Minibinder mutations against a Bacteroidota alpha/beta hydrolase

The target was an alpha/beta hydrolase from Bacteroidota, or possibly one domain of it.

Target sequence: MKNGKDTIAFNFTIESVLFESSNGNNLNGWVLKPKNVKPTITLLHFHGNAGFLLSQYERITPMIKYGFQIFVFDYSGFGFSEGKATRKNVLIDANSALSYVKSRSDINDTKLVIYGQSLGGNLSAVVANERQVDIDGLVIEGAFSSHKDIAAERAGIFGRVFVSEKYSAYKAIRNFTKPVLIIHSKQDEVVPFEMGLKIFDNANSPKEFYEIKECHLCGPIIYANNISQKIKNMLTDYKEQ

Starting binder: MIIELEDGITVKLPDEPSLESLLGVIAIVKSISPKAAKQLVDILAENYPVEGFTREEFRRFGREFLEELERRRR

Predicted structure:
């Protein structure tokens, strides 16, 4: 049962952890747990490449107010994690973070949802597709549909032709069969809105598209309550076959 | 170790946390409660010596770190 409204917003525990990625790098992570509410859903956050520590974390931490357990970590070469920030490493790191959270009894007793933002959104479609048995749902916010698509947006046909397509969100999502929530701002100035639509069009049901208005990755900052309800509903409505 | 902060925030750290993990947890707390983050810096400065810092040096460094995080917000 929730305590009174005066304390739910800031009542939580933060556990600092260090875990080893399969590339050998030690990565910093944090387990955020609400007090006074037994969490039933964990969000595994795949961060983007925008900003520094604070701007990455504040894009997801508002969700703690709605009873979610959250795992936040820094990829290799981001924040204070070891190693170099490369597309290869972030994929390895994301898979290693998923394995780490699945090994924890306090997280393993909950439904697990990957929440990927921007670069992390593209990455999350790939990881979720490869690891479907390990998760219960997927949220993708402000993500580009593929590296070729975002390169074309920035450099036209030459960007598309000369950028290698190592993995892509819109292709990976075609094979993902658990609930998906796609969130994208109509006014996103970093990742065009149509890239979110492309991911959504390629996703399987059950799926929902949540159009928001403000800035790139403003979802949890402005719409945490609505996003919370959508995540809870998609997990409650889903019947595993 | 366990540190109780304002706004109902509890921080759990390993027994000998690195400077890197301390800065990370300060940033996480800052993203939720700026006043609890200031309190965390003060508690760490008073109670958990960091190699290479006096208590006063760490408090100043921690306060400057919080200000730098705020400057980098948009």
């Amino acid at each position: 049962m929730k305590n009174g409204k005066d304390t739910i917003a800031f009542n939580f525990t933060i556990e600092s952890v260090l875990f080893e990625s399969s590339n050998g790098n030690n990565l910093n992570g944090w387990v955020l747990k609400p007090k006074n509410v037994k969490p039933t859903i964990t969000l595994l956050h795949f961060h983007g490449n925008a900003g520094f520590l604070l701007s990455q974390y504040e894009r997801i931490t508002p969700m703690i107010k709605y009873g979610f357990q959250i795992f936040v970590f820094d990829y290799s070469g981001f924040g204070f994690s070891e190693g170099k920030a490369t597309r290869k490493n972030v994929l390895i790191d994301a898979n290693s973070a998923l394995s780490y959270v699945k090994s924890r009894s306090d997280i393993n007793d909950t439904k697990l949802v990957i929440y990927g933002q921007s670069l992390g959104g593209n990455l999350s479609a790939v990881v979720a597709n490869e690891r479907q048995v390990d998760i219960d749902g997927l949220v993708i916010e402000g993500a580009f549909s593929s590296h070729k698509d975002i390169a074309a947006e920035r450099a036209g046909i030459f960007g598309r032709v000369f950028v290698s397509e190592k993995y892509s969100a819109y292709k990976a999502i075609r094979n993902f069969t658990k609930p998906v929530l796609i969130i994208h701002s109509k006014q996103d100035e970093v990742v065009p809105f149509e890239m979110g639509l492309k991911i959504f069009d390629n996703a399987n049901s059950p799926k929902e598209f949540y159009e928001i208005k403000e800035c790139h990755l403003c979802g949890p900052i402005i719409y945490a309550n609505n996003i919370s309800q959508k995540i809870k509903n998609m997990l409650t409505d889903y019947k595993e076959q | 170790m366990i540190i109780e902060l304002e706004d109902g925030i509890t921080v759990k750290l390993p027994d000998e946390p690195s400077l890197e993990s301390l800065l990370g947890v300060i940033a996480i707390v800052k993203s939720i409660s700026p006043k609890a983050a200031k309190q965390l810096v003060d508690i760490l400065a008073e109670n958990y010596p960091v190699e290479g810092f006096t208590r006063e040096e760490f408090r100043r460094f921690g306060r400057e770190f919080l200000e730098e995080l705020e400057r980098r917000r948009r």

All structures and effects described here were computed, and none was measured in an experiment.

Trial 1 made E20D + I32G in the binder's first helix, and predicted binding was reduced. Asp20 lay against target Phe80 as Glu20 had. Ile32 had packed against target Phe10, Phe12 and Thr61, whereas Gly32 only grazed Phe10. Glycine removes a nonpolar side chain and tends to destabilize helices, making it the likelier cause. The starting design remained the incumbent, the best design so far.

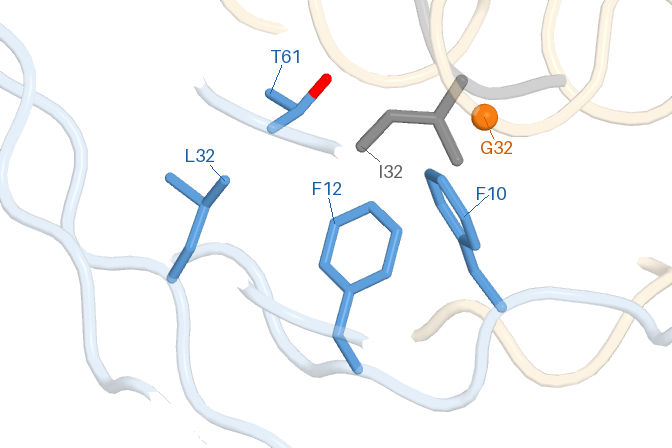
I32G beside target Phe10, Phe12, Leu32 and Thr61, with the old side chain in gray, the new in orange and target residues in blue. The close-ups each come from a single predicted structure, whose polar contacts are dashed; the text follows the consensus of the predictions, so the two can differ.

Trial 2 introduced L23H + V29W in the same helix, and the modelled interface deteriorated sharply. Leu23 had rested on target Phe80, and Val29 had brushed target Ile14. The mutant could not be placed on the target with confidence, so its contacts offered no explanation. Either the more polar histidine or the much bulkier tryptophan could have been responsible.

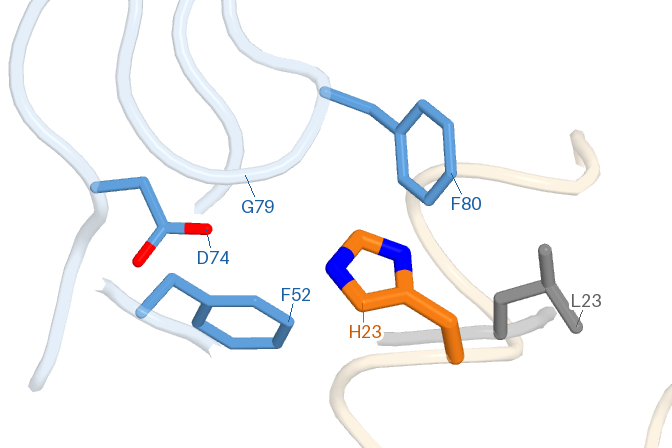
L23H with target Phe52, Asp74, Gly79 and Phe80.

With K12F + K30R, trial 3 was predicted to bind more weakly. On the binder's second strand, Phe12 kept the backbone hydrogen bonds to target Ile14 and Ser16 and the packing against Thr13 and Glu15. In the first helix, Lys30 had packed on target Leu54, while Arg30 made only glancing contact with Glu58. Losing the contact between lysine's hydrocarbon stem and the leucine may have mattered, though neither mutation was tested alone.

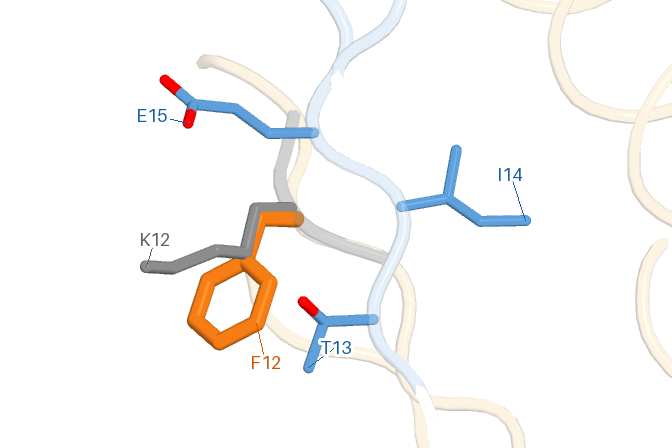
K12F with target Thr13, Ile14 and Glu15.

Trial 4 tested E20D alone and left predicted binding essentially unchanged. The shorter acidic side chain still reached target Phe80, which also gained a contact with binder Phe65. The mutation was not kept, but its neutrality pointed to I32G as the source of the loss in trial 1.

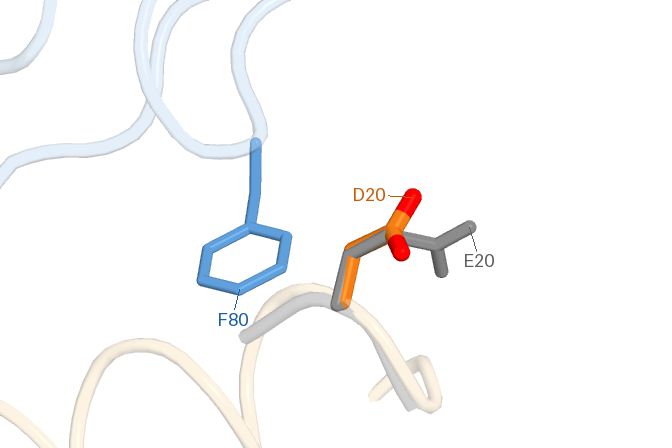
E20D next to target Phe80.

In trial 5, L23M made no appreciable difference to the modelled interface. Methionine packed against target Phe80 just as leucine had, suggesting that a flexible nonpolar chain of similar size served equally well. The incumbent kept Leu23.

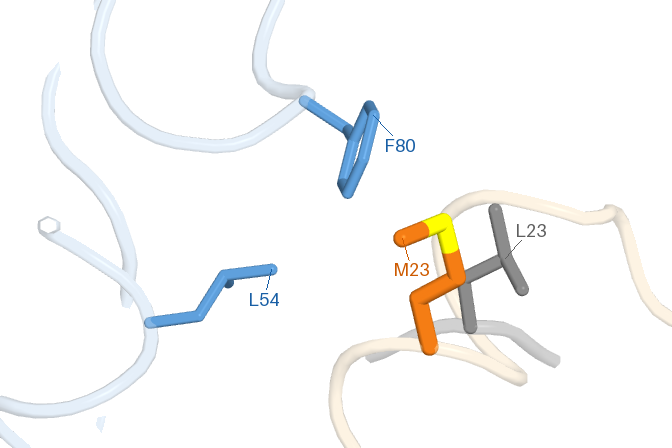
L23M with target Leu54 and Phe80.

Trial 6 combined T10E + K12I on the second strand, and predicted binding stayed about level. Both positions kept their backbone hydrogen bonds to the target's strand. Glu10 still packed on target Thr13 but lacked the hydrogen bond from Thr10 to target Lys35, despite its complementary charge. Ile12 stayed against target Glu15 and lost touch with Thr13. The pair was not adopted.

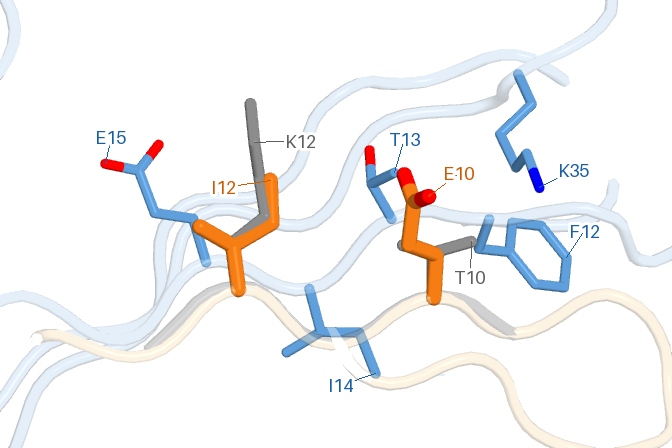
T10E + K12I with target Phe12, Thr13, Ile14, Glu15 and Lys35.

Trial 7 paired K12I + E20D, and predicted binding was improved. Ile12 again bonded through its backbone to target Ile14 and Ser16 and packed on Glu15, giving up the Thr13 contact of Lys12. Asp20 remained on target Phe80. No new contact at either site explained the gain. Beta-branched residues such as isoleucine favor strands and might have steadied the pairing, in which case T10E could have masked the benefit in trial 6. However, K12I was never tested alone and may have needed Asp20. This design became the incumbent, and both mutations were carried forward.

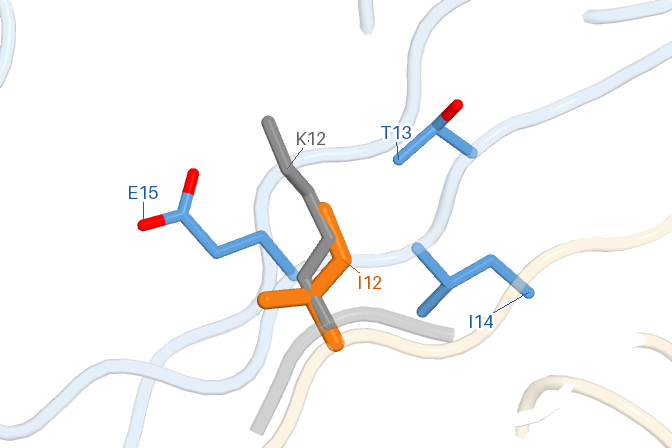
K12I with target Thr13, Ile14 and Glu15.

Trial 8 added S21H + I28L in the first helix, with no real change in predicted binding. Ser21 had only skimmed target Ser16, Asn28 and Trp30, while His21 packed on Ser16 and hydrogen-bonded to Asn28. Leu28 occupied the same hydrophobic patch as Ile28, formed by target Ile14, Trp30, Leu32 and Tyr57. The extra hydrogen bond brought no net gain in this pairing, and the incumbent stood.

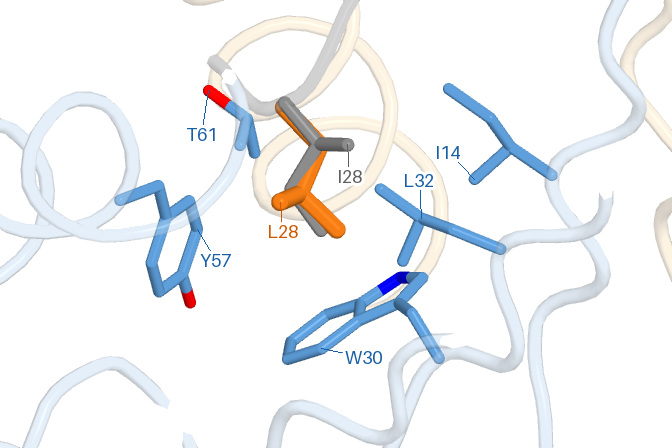
I28L among target Ile14, Trp30, Leu32, Tyr57 and Thr61.

In trial 9, S21Q improved the modelled interface. Gln21 was itself only in light contact with target Ser16, Leu18 and Asn28, and the clearer differences lay elsewhere. Binder Ile9 gained packing on target Ile14, binder Ile28 on Val72 and binder Ser31 on Tyr57. Binder Ile32 lost target Phe12, and binder Arg73 stopped packing on Glu58 while retaining its salt bridge. Glutamine suits a helix better than serine does and may have subtly changed how this one sat, but the local contacts did not establish a cause. S21Q joined K12I + E20D in the new incumbent.

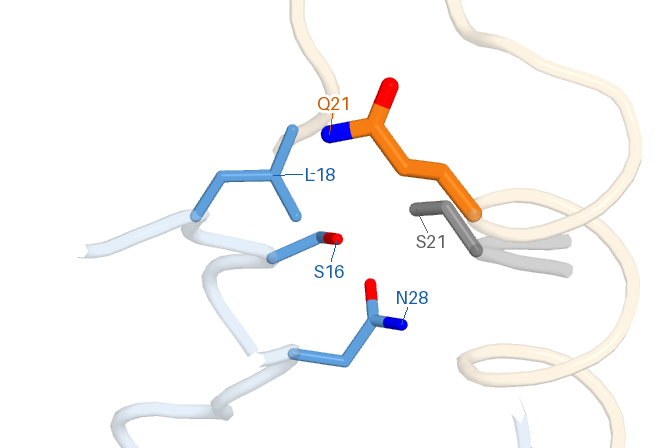
S21Q with target Ser16, Leu18 and Asn28.

Trial 10 made L23F + G24L in the first helix and was predicted to bind much more weakly. Gly24 had scarcely met target Trp30 and Phe80, whereas Leu24 pressed against both, along with Asn28, Leu54 and Tyr57. Meanwhile, Phe23 lost the Phe80 packing of Leu23 and found no stable partner. Binder Ile28 left target Val72, although binder Ile32 regained Phe12. One reading was that glycine had allowed a close approach and leucine wedged the helix away, but L23F could also have contributed.

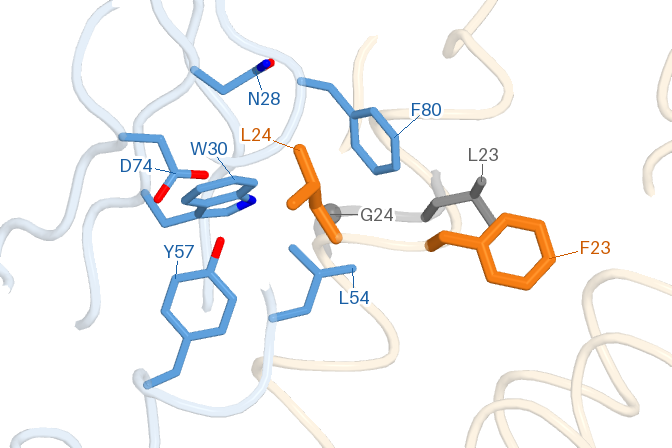
L23F + G24L with target Asn28, Trp30, Leu54, Tyr57, Asp74 and Phe80.

T10L + A27Y, in trial 11, greatly reduced predicted binding. Leu10 preserved the strand contacts of Thr10. In the first helix, Tyr27 packed on target Leu54 and Tyr57 as Ala27 had, and added a hydrogen bond to Glu58. Around it, binder Ile28 lost target Val72, binder Ser31 lost Tyr57 and binder Leu69 lost Phe52, while binder Ile32 regained Phe12. The ring may have displaced its neighbors, and replacing a strand-favoring threonine may have added to the cost.

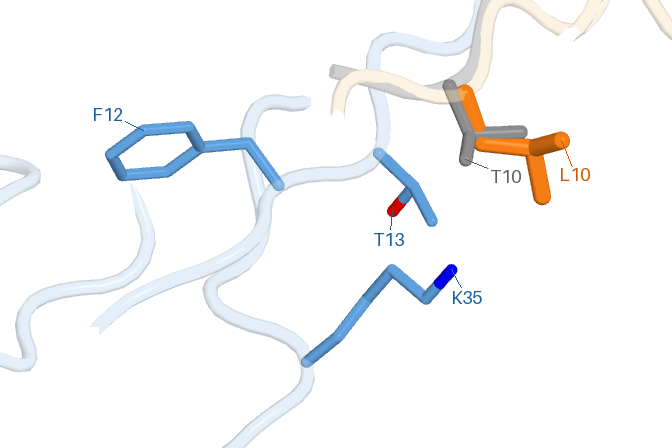
T10L with target Phe12, Thr13 and Lys35.

Trial 12 introduced I9M + A27L, and the modelled interface deteriorated. On the second strand, Met9 kept the packing of Ile9 on target Ile14, extended it to Phe10 and Phe12, and formed a backbone hydrogen bond with Phe10. Leu27 added target Leu53 to the partners of Ala27. Binder Glu4 and Gly8 picked up target Lys35, and binder Ile32 regained Phe12. Against these gains, binder Gly8 lost its backbone bond to target Phe12, binder Ile28 lost Ile14 and binder Ser31 lost Glu58. The larger residues seemed to have made new contacts at the expense of more useful ones.

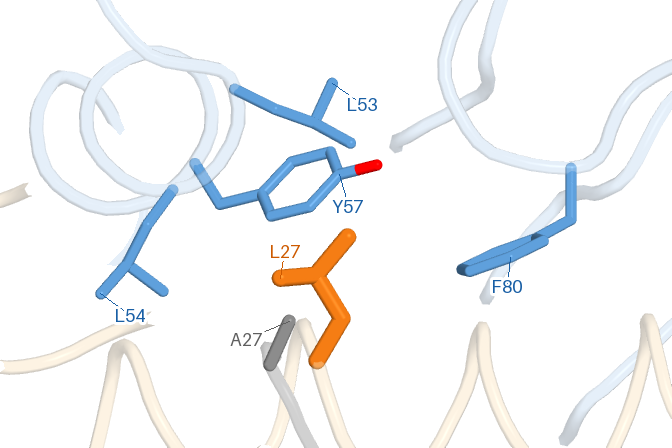
A27L with target Leu53, Leu54, Tyr57 and Phe80.

Predicted binding fell steeply in trial 13, with G8L + T10Y. Leu8, in the loop before the second strand, added packing on target Phe10 and Asn11. Tyr10 added packing on target Lys35, and both kept their backbone hydrogen bonds. These contacts did not account for the loss. Glycine can adopt backbone angles that are unfavorable for leucine, so strain in the loop was one possibility.

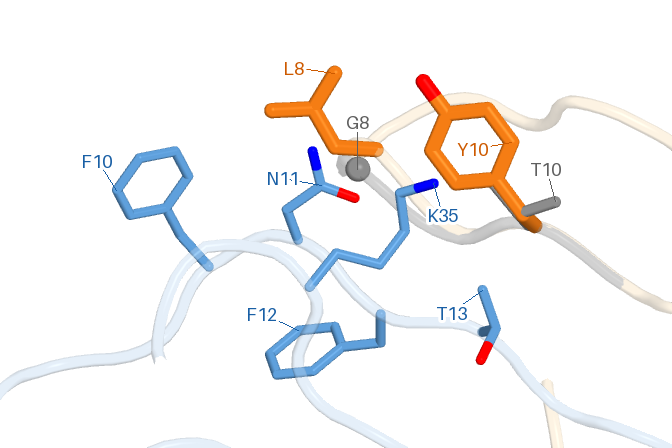
G8L + T10Y with target Phe10, Asn11, Phe12, Thr13 and Lys35.

Trial 14 made the single mutation I28A, and the design was predicted to bind far more weakly. Ile28 had reached from the first helix to target Ile14, Trp30, Leu32, Tyr57 and Val72, but alanine retained only Tyr57. Renewed packing between binder Arg73 and target Glu58 did not compensate. Together with the tolerance of leucine in trial 8, this suggested that the patch needed a sizeable nonpolar side chain to fill it.

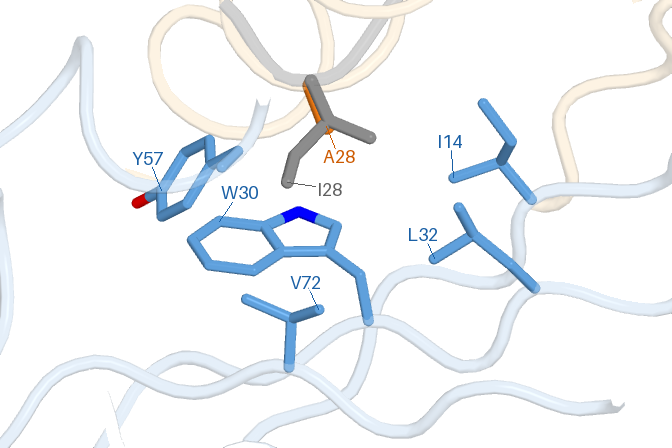
I28A among target Ile14, Trp30, Leu32, Tyr57 and Val72.

In trial 15, I9L + L69F caused the modelled interface to deteriorate severely. Leu9 packed on target Phe12 in place of Ile14. In the binder's third helix, Phe69 met target Phe52, Leu54 and Ser55, as Leu69 had. Loss of beta-branching on the strand or a poor fit of the rigid ring could have been responsible, but the similar contacts left the size of the drop unexplained.

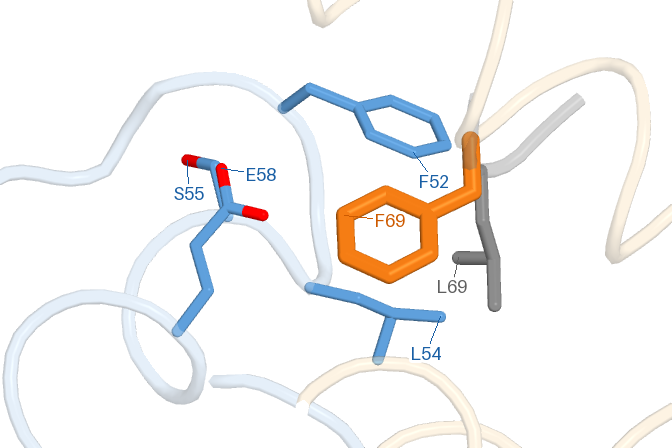
L69F with target Phe52, Leu54, Ser55 and Glu58.

The best design overall was that of trial 9, carrying K12I + E20D + S21Q. Its interface was modelled with confidence, and it was predicted to bind much more tightly than the starting design.

Final binder: MIIELEDGITVILPDEPSLDQLLGVIAIVKSISPKAAKQLVDILAENYPVEGFTREEFRRFGREFLEELERRRR

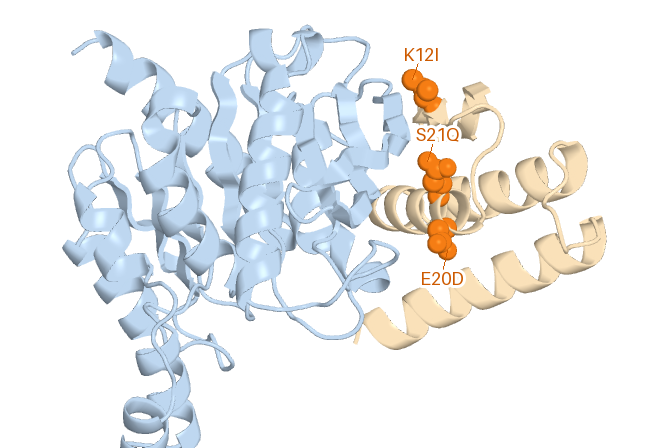
The final complex, with the target in pale blue, the binder in pale orange and the side chains that differ from the start as orange spheres.

The predictions favored a binder that paired backbone to backbone with the target's strand, through binder Gly8, Thr10 and Ile12 to target Phe12, Ile14 and Ser16, and laid a helix over the adjacent hydrophobic surface. The clearest requirement was a large aliphatic residue at binder position 28, facing target Ile14, Trp30, Leu32, Tyr57 and Val72. Binder position 32 also appeared to need a nonpolar side chain, and position 23 accepted leucine or methionine against target Phe80. Gln21 was favored over serine, as was the combination of Ile12 and Asp20. In the final model, binder Leu69 covered target Phe52, Leu54 and Ser55, while binder Ser31 hydrogen-bonded to target Thr61 and binder Arg73 formed a salt bridge with target Glu58.

The predictions argued against cutting back binder Ile28 or Ile32. Less certainly, since these mutations came in pairs, they disfavored enlarging binder Gly8, Gly24, Ala27 or Val29, replacing Ile9 or Lys30, and putting rings at positions 10, 12, 23 or 69. Added bulk often made new contacts while reducing predicted binding, so preserving the existing close fit looked more valuable than reaching more of the target.